# Substitutions in a minibinder against molybdopterin-guanine dinucleotide biosynthesis protein A

The starting design is an 81-residue minibinder that lays its third helix across a loop and neighboring strands of its target, molybdopterin-guanine dinucleotide biosynthesis protein A from Hyphomicrobiales. All structures and outcomes here are computed predictions, untested by experiment.

Target sequence: MAEETIAVGVIVEKRKSASPWIDHTWGAVAVMPGLPEAPRMTLIETLGDIQRYYLGAATILLASVDTAHYRDNMMSGAPKLWVVMREEASGEGLMLVDVTADPTEGEAHTEAGSNIVDTVPMIPEVAAFVASFVDEHHVEREFFKRKRDGGGDGGKRRKRGDGSGLDA

Starting binder: QFSYLFKNVTPETIEKIKSILRSYLDENEGDGDDDDEFVKRLKSLLEKLEKSSDKEEYRSLIIQFQYYAYQNPDFAKFIFQ

Co-folded model of the target and the binder:
């Protein structure tokens, strides 16, 4: 099985909340390769009620066993990365837990009540790397139909057609 | 694409970023009337880069520069030419 990695940095924002019950909210705003190393939670700009931070570095893991998930993401028309974070007990900071291109993995993290899971657009450089990985490693499996019509055709995953599919 | 060109904090990287910012602003700022908010943010970034001599501040400013390219596709395209 093949695995490849993408080194990225995560940018988040802390926004003052309009709610009287919550002082602020956190959200992911970007995941980008090629950032310089900097301390976790380095402030990069303040715009009124918004503070933006370099949260830290992460590694996006691509595994050949999961290429169908990456392909579904890429074919959505708006490819995304899932950023999984956890607020520190003090409420003053944020911990980076994971960054993934796999929607199934990303959404599974919402089951843990302490996690903050957000999505950001996948930038073109990352999208090209993910698409290249899928093109190299994804094998579309053919399903044999039963010789007799047995029914049960619903829920099939996408299959490479005999034409111009986006199966990179 | 060019994202890794700005990873290292060196005088060459800083001067390249300043040059890009100056060129973009020269093409896109008005004559002091109502610059759009993105142009104002780029002006502020350039001013900080010109005043700073602190390596840790430079790291923050380079990240800010790359984040602005992320936010604005026309700016990103300008950087890559």
């Amino acid at each position: 099985m093949a695995e490849e990695t993408i080194a990225v940095g995560v940018i988040v924002e802390k926004r003052k909340s309009a709610s009287p019950w919550i002082d602020h909210t956190w959200g992911a705003v970007a995941v980008m390769p090629g950032l310089p190393e900097a301390p976790r939670m380095t402030l990069i700009e303040t715009l009124g009620d918004i503070q933006r931070y370099y949260l830290g570095a992460a590694t996006i893991l691509l595994a050949s066993v999961d290429t169908a998930h990456y392909r579904d993401n890429m074919m959505s028309g708006a490819p995304k990365l899932w950023v999984v974070m956890r607020e520190e007990a003090s409420g003053e900071g944020l911990m980076l837990v994971d960054v993934t291109a796999d929607p199934t993995e990303g959404e599974a993290h919402t089951e843990a009540g302490s996690n903050i899971v957000d999505t950001v657009p996948m930038i073109p450089e990352v999208a090209a790397f993910v698409a290249s990985f899928v093109d190299e490693h994804h094998v579309e499996r053919e399903f044999f139909k039963r010789k007799r019509d047995g029914g049960g055709d619903g829920g099939k995953r996408r299959k490479r057609g005999d034409g111009s599919g986006l199966d990179a | 694409q060019f994202s890794y060109l700005f990873k290292n904090v060196t005088p060459e990287t800083i001067e390249k970023i300043k040059s890009i910012l100056r060129s973009y602003l020269d093409e896109n700022e008005g004559d002091g009337d109502d610059d759009d908010e993105f142009v104002k943010r780029l002006k502020s970034l350039l001013e900080k880069l010109e005043k700073s001599s602190d390596k840790e501040e430079y790291r923050s400013l380079i990240i800010q520069f790359q984040y602005y390219a992320y936010q604005n596709p026309d700016f990103a395209k300008f950087i890559f030419q």

On that helix, Ile63 and Tyr67 rest on largely nonpolar target surface. The binder's second helix offers Arg41 to target Glu45, and its N-terminal loop lies beside target Pro33 and Gly34. Each variant is made from the working design, meaning the best binder so far, and compared with it.

1. Is p.Arg59Lys + p.Ile62Thr + p.Ile63Trp an upgrade or a downgrade for binding? Arg59 hydrogen-bonds to the backbone of target Glu37, Ile62 touches target Pro36, and Ile63 nestles among target Leu35, Pro36, Ile44 and Tyr54. The prediction is a large downgrade. No reliable pose emerges, perhaps because tryptophan fits poorly where isoleucine sits, though the other substitutions may contribute.

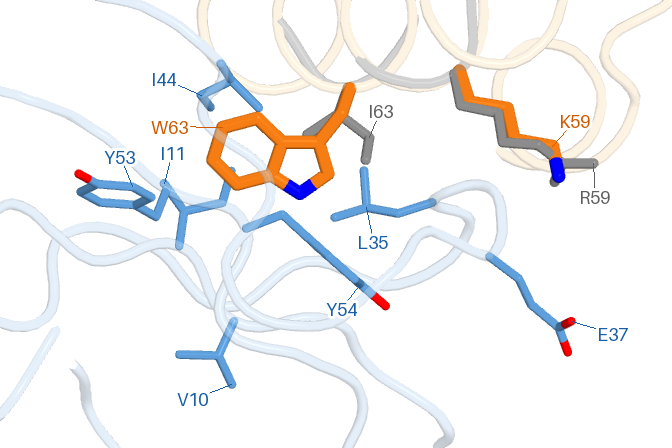
Binder p.Ile63Trp + p.Arg59Lys is overlaid on the earlier pose near target Leu35, Glu37 and Tyr54, with old side chains gray, new ones orange and target residues blue. Only one of the repeated predictions is pictured each time, with dashes for its possible hydrogen bonds; the text counts only contacts that most of the models share.

2. Suppose p.Tyr4Glu + p.Lys7Arg + p.Tyr67Phe is introduced. Tyr4 touches target Pro33, Gly34 and Glu125, and Lys7 also meets Gly34. Tyr67 lies against target Ile11, Val29, Ala30 and Arg52, hydrogen-bonding to the last. What happens to binding? Little change is predicted. Glu4 loses contact, Arg7 retains it, and Phe67 keeps the packing without the hydrogen bond, suggesting that the ring matters more than its hydroxyl.

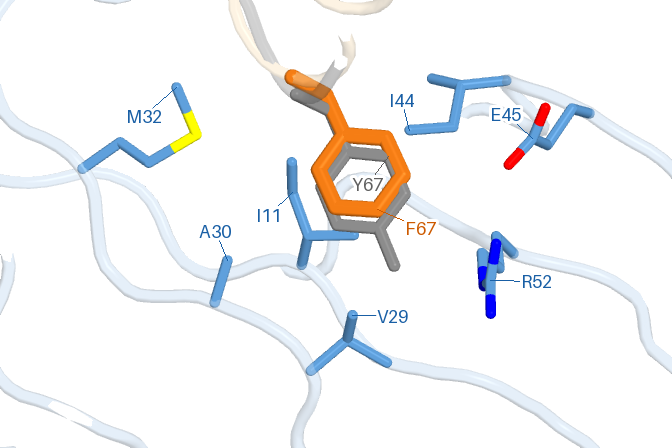
Binder p.Tyr67Phe appears with target Ile11, Val29, Ala30 and Arg52.

3. Is p.Tyr4Glu + p.Gln66Met + p.Tyr67Phe expected to increase affinity? Besides the same two tyrosines, it replaces Gln66, which touches target Leu35 and hydrogen-bonds to the backbone of target Gly34. No; essentially no change is expected. Met66 rests against both residues, possibly offsetting its lost hydrogen bond. Binder Tyr70 also gives up a bond to the backbone of target Val29.

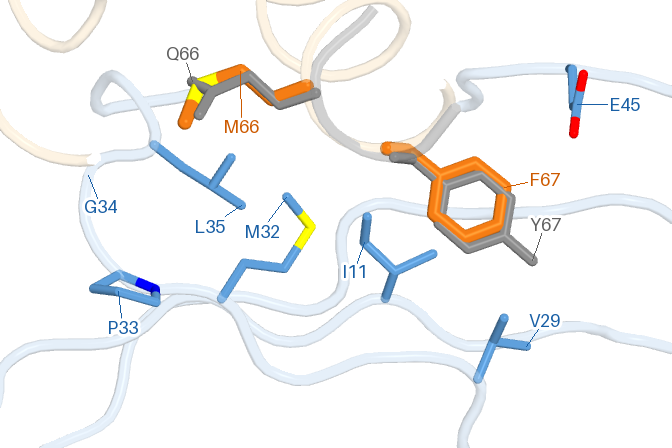
Binder p.Tyr67Phe + p.Gln66Met appears with target Ile11, Val29, Gly34 and Leu35.

4. True or false: p.Ser3Asp + p.Phe6His + p.Arg41Thr changes binding very little? Ser3 hydrogen-bonds to target Glu125, Phe6 grazes the target loop, and Arg41 forms a salt bridge with target Glu45 while touching target Leu47. False; predicted binding deteriorates sharply. Neither Asp3 nor Thr41 holds a contact. The missing salt bridge is a plausible cause, as is placing an acid near Glu125.

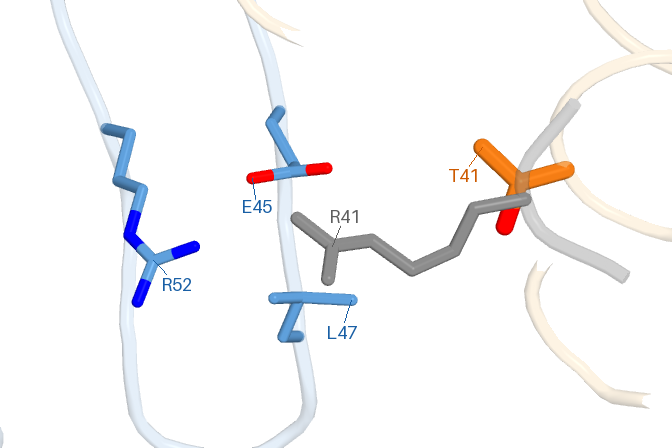
Binder p.Arg41Thr appears with target Glu45, Leu47 and Arg52.

5. Is p.Tyr58Leu + p.Arg59Lys worth synthesizing for tighter binding? In the third helix, Tyr58 has no lasting target contact, while Arg59 meets target Glu37 and Ala38. Likely yes: predicted binding improves, and this becomes the working design. Lys59 keeps the backbone hydrogen bond and lies along target Pro36, Glu37 and Ala38. That fit may explain the gain, although Leu58, still off the interface, could act indirectly.

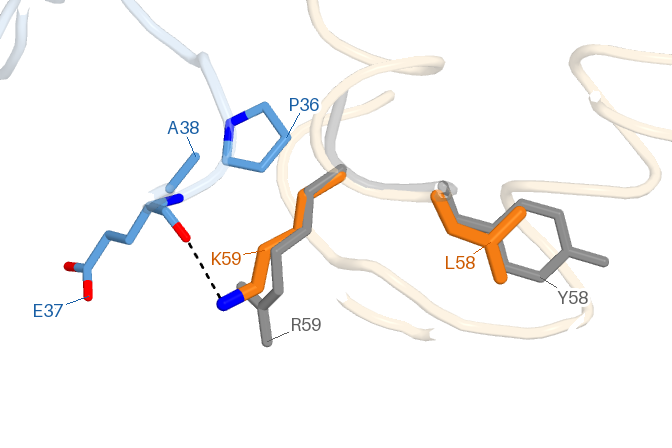
Binder p.Arg59Lys + p.Tyr58Leu appears with target Pro36, Glu37 and Ala38.

6. Is p.Glu56Arg + p.Tyr67Lys tolerated without loss of affinity? Glu56 brushes target Pro39, and Tyr67 covers the patch around target Ile11. No, much predicted affinity is lost, and the binder cannot be placed with confidence. Lysine probably suits this site poorly, lacking a ring and bringing positive charge toward target Arg52.

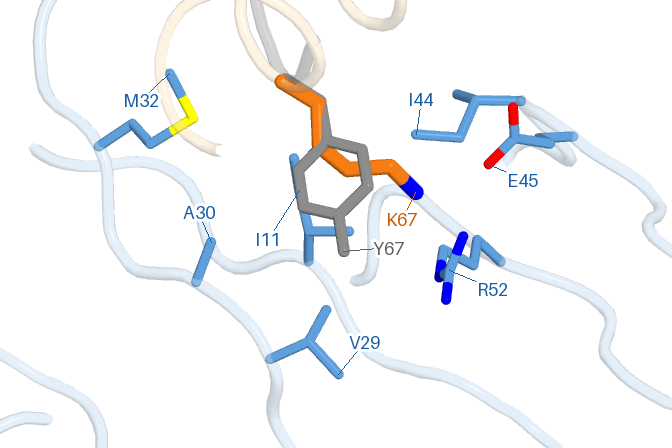
Binder p.Tyr67Lys is overlaid on the earlier pose near target Ile11, Val29 and Arg52.

7. Is p.Tyr4Ile + p.Tyr67Glu, which replaces the rings beside target Pro33 and Ile11 respectively, an upgrade or a downgrade? A downgrade is predicted. Ile4 makes no stable contact. Glu67 gains a salt bridge to target Arg52, but leaves target Ala30 and sits near the like charge of target Glu45. The ion pair apparently cannot replace an aromatic ring.

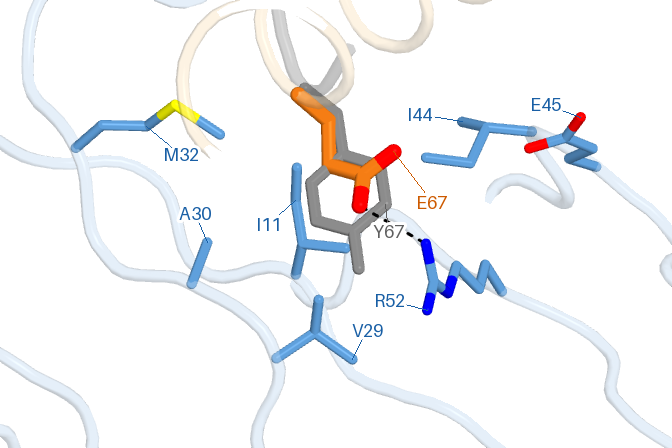
Binder p.Tyr67Glu appears with target Ala30, Glu45 and Arg52.

8. Suppose p.Arg41Ile + p.Ile63Leu is introduced, replacing the arginine paired with target Glu45 and the isoleucine between the target's loop and strands. What happens to binding? It is predicted to weaken greatly. Ile41 disengages, while Leu63 keeps target Leu35 and Tyr54 but loses Pro36 and Ile44. Either the lost charge or the altered branching could be responsible.

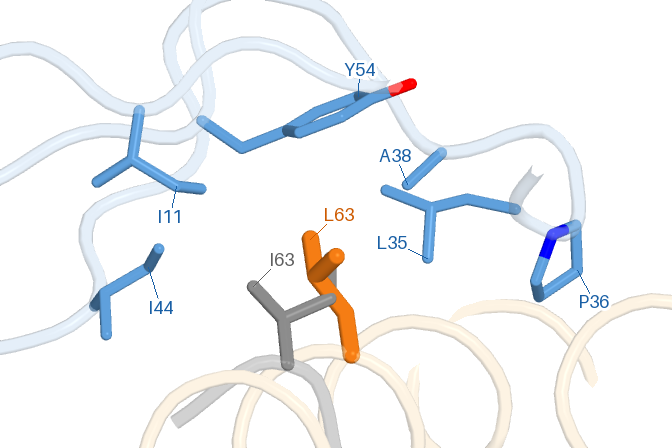
Binder p.Ile63Leu appears with target Leu35, Pro36, Ile44 and Tyr54.

9. Is p.Lys7Arg + p.Glu56Asp + p.Tyr68Gly expected to increase affinity? In the working design, Lys7 hydrogen-bonds to the backbone of target Leu35, Glu56 skims target Pro39, and Tyr68 touches and hydrogen-bonds to target Glu45. No; a decrease is expected. Asp56 settles against Pro39, but both hydrogen bonds vanish, as does the one from binder Tyr67 to target Arg52. Glycine may cost the most, since it removes a side chain and tends to loosen helices.

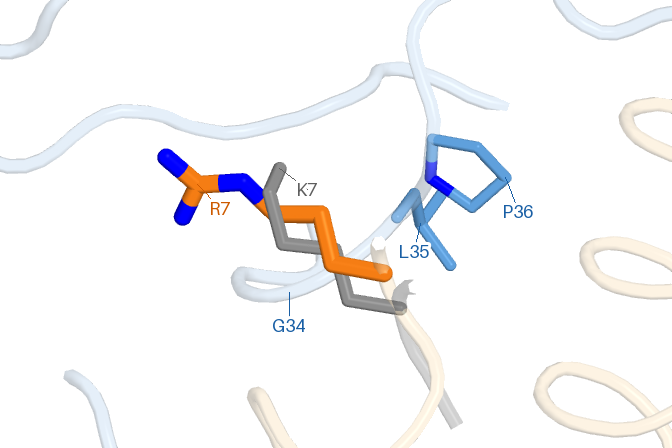
Binder p.Lys7Arg appears with target Gly34, Leu35 and Pro36.

10. True or false: p.Lys16Arg + p.Ser60Ala + p.Gln64Leu changes binding very little? Lys16, in the first helix, is off the interface. Ser60 grazes the target strand around Leu43, and Gln64 touches target Ile44 and hydrogen-bonds to its backbone. False; predicted binding improves, and all three substitutions join the working design. Leu64 covers target Ile44 and Glu45, and binder Ile63 now reaches target Ile11. Better nonpolar packing and alanine's preference for helices may both help.

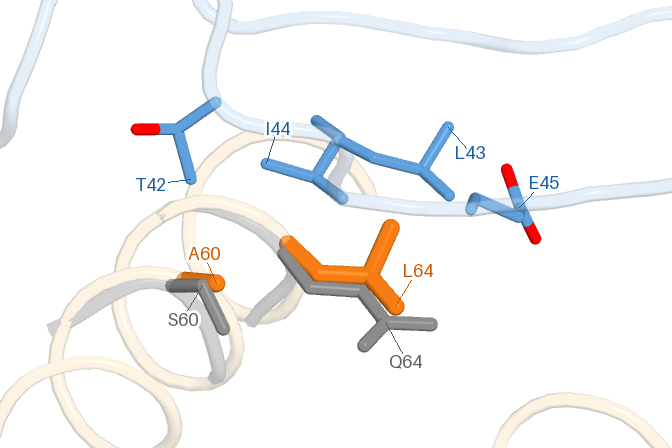
Binder p.Gln64Leu + p.Ser60Ala appears with target Thr42, Leu43, Ile44 and Glu45.

11. Is p.Glu56Asn + p.Gln66Ile worth synthesizing for tighter binding? Glu56 just reaches target Pro39, and Gln66 bonds to the backbone of target Gly34. Probably not; modelled binding looks unchanged. Asn56 rests on Pro39 and Ile66 on target Met32 and Leu35, seemingly an even trade of a hydrogen bond for packing.

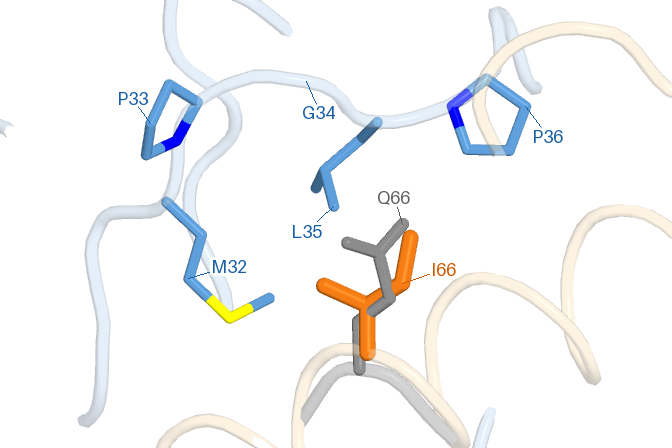
Binder p.Gln66Ile appears with target Met32, Gly34 and Leu35.

12. Is p.Tyr4Ala + p.Gln66Ile + p.Asp74Lys tolerated without loss of affinity? Tyr4 and Gln66 both meet target Gly34, while Asp74, in the fourth helix, has no regular target partner. Yes, with predicted affinity about the same. Ile66 again finds target Met32 and Leu35, and neither Ala4 nor Lys74 engages, suggesting that Tyr4 contributes little.

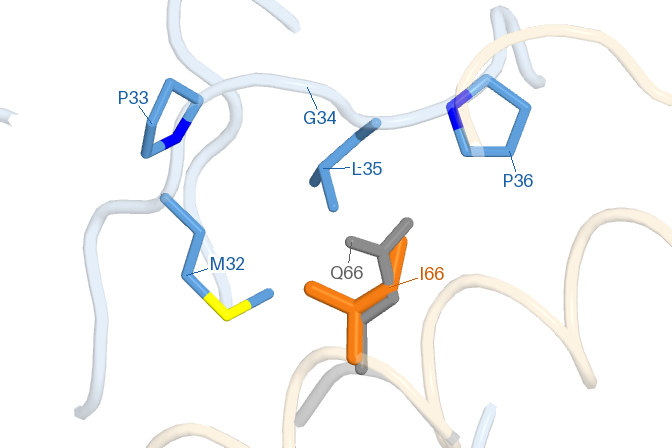
Binder p.Gln66Ile appears beside the target stretch from Met32 to Pro36.

13. Is p.Phe2Glu + p.Tyr4Glu + p.Lys77Ala an upgrade or a downgrade? Phe2 brushes target Glu125, Tyr4 touches target Gly34, and Lys77 lies off the interface. Neither; the prediction is a sideways move. Glu2 still only brushes the target, Glu4 lets go, and binder Lys7 loses its hydrogen bond, so these loop contacts seem secondary.

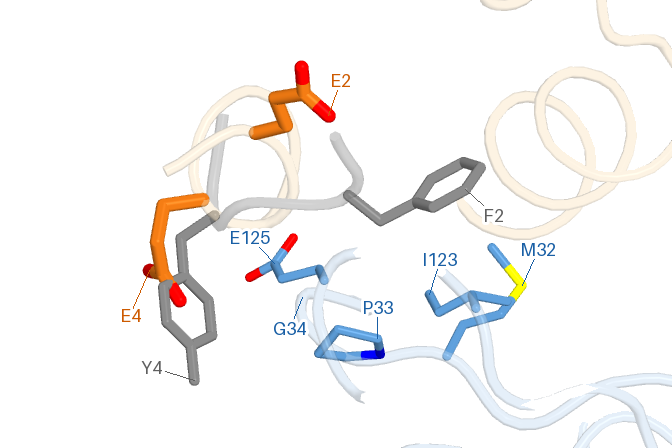
Binder p.Tyr4Glu + p.Phe2Glu appears with target Pro33, Gly34 and Glu125.

14. Suppose p.Arg41Gln + p.Leu64Tyr + p.Gln71Gly is introduced. Arg41 pairs with target Glu45, Leu64 covers target Ile44 and Glu45, and Gln71 grazes target Arg52. What happens to binding? It is predicted to weaken greatly. With no dependable pose, contacts cannot show why, but lost charge, added bulk and a loosened helix are all candidates.

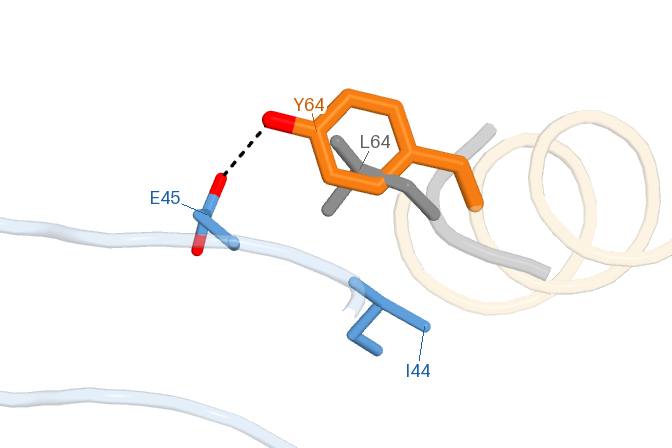
Binder p.Leu64Tyr appears with target Ile44 and Glu45.

15. Is p.Lys59Tyr + p.Ala60Ser + p.Leu64Asp expected to increase affinity? Lys59 follows the target loop around Glu37, while Ala60 and Leu64 face the target strand around Ile44. No; a large decrease is expected. Tyr59 keeps only target Ala38, and Asp64 pairs with target Arg52 but sits near target Glu45. Repulsion and the lost backbone bond probably outweigh the new salt bridge.

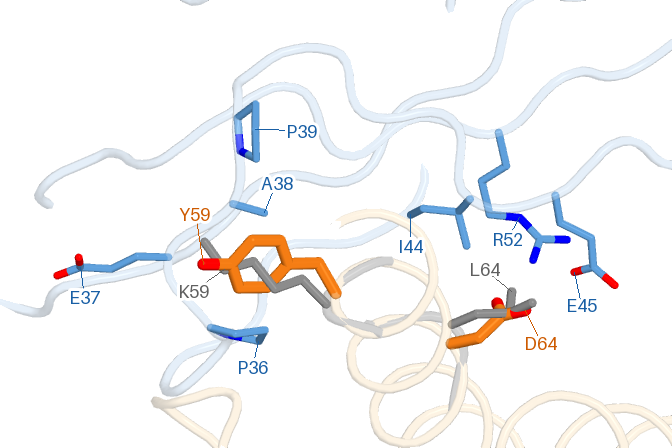
Binder p.Lys59Tyr + p.Leu64Asp appears with target Glu37, Ala38, Glu45 and Arg52.

16. True or false: p.Tyr4Asn + p.Ala60Gly + p.Tyr67Ala changes binding very little? Tyr4 touches target Gly34, Ala60 skims the target strand, and Tyr67 covers the patch around target Ile11. False; predicted binding deteriorates sharply, leaving no trustworthy pose. Since other variants tolerate losing Tyr4, the missing ring at position 67 is the likelier cause, perhaps compounded by glycine in the helix.

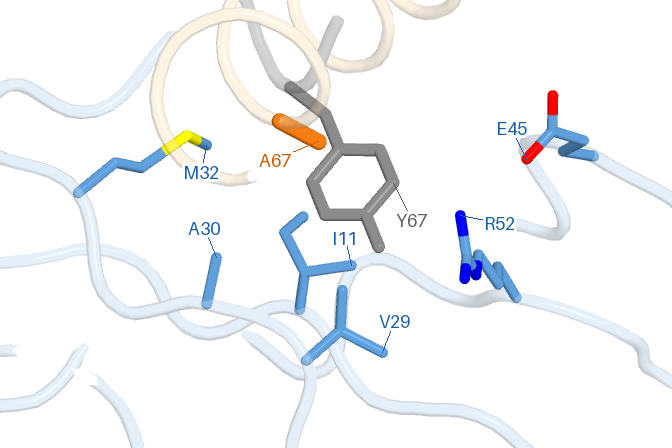
Binder p.Tyr67Ala appears with target Ile11, Val29, Ala30 and Arg52.

The best design overall is variant 10, which is predicted to bind better than the start and has a confidently modelled interface. It carries p.Lys16Arg + p.Tyr58Leu + p.Arg59Lys + p.Ser60Ala + p.Gln64Leu.

Final binder: QFSYLFKNVTPETIERIKSILRSYLDENEGDGDDDDEFVKRLKSLLEKLEKSSDKEELKALIILFQYYAYQNPDFAKFIFQ

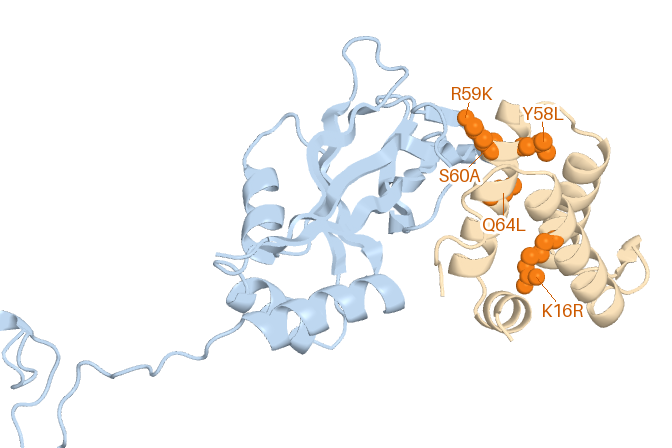
The final complex shows the target in pale blue and the binder in pale orange, with side chains that differ from the start as orange spheres.

Because every variant combines substitutions, the needs of single positions are inferences. The predictions favor a binder anchored by its third helix, with tyrosine or phenylalanine at 67 over target Ile11, Val29 and Ala30, and isoleucine at 63 among target Leu35, Pro36, Ile44 and Tyr54. They also favor binder Leu64 and Ala60 facing the target strand, Lys59 along the target loop, and Arg41 and Tyr68 engaging target Glu45. Binder position 66 accepts glutamine, methionine or isoleucine, and position 4 is permissive. The changes they disfavor are removing Arg41, reshaping Ile63, putting charge at 64 or 67, placing bulky rings at 59, 63 or 64, and introducing glycine into the third helix.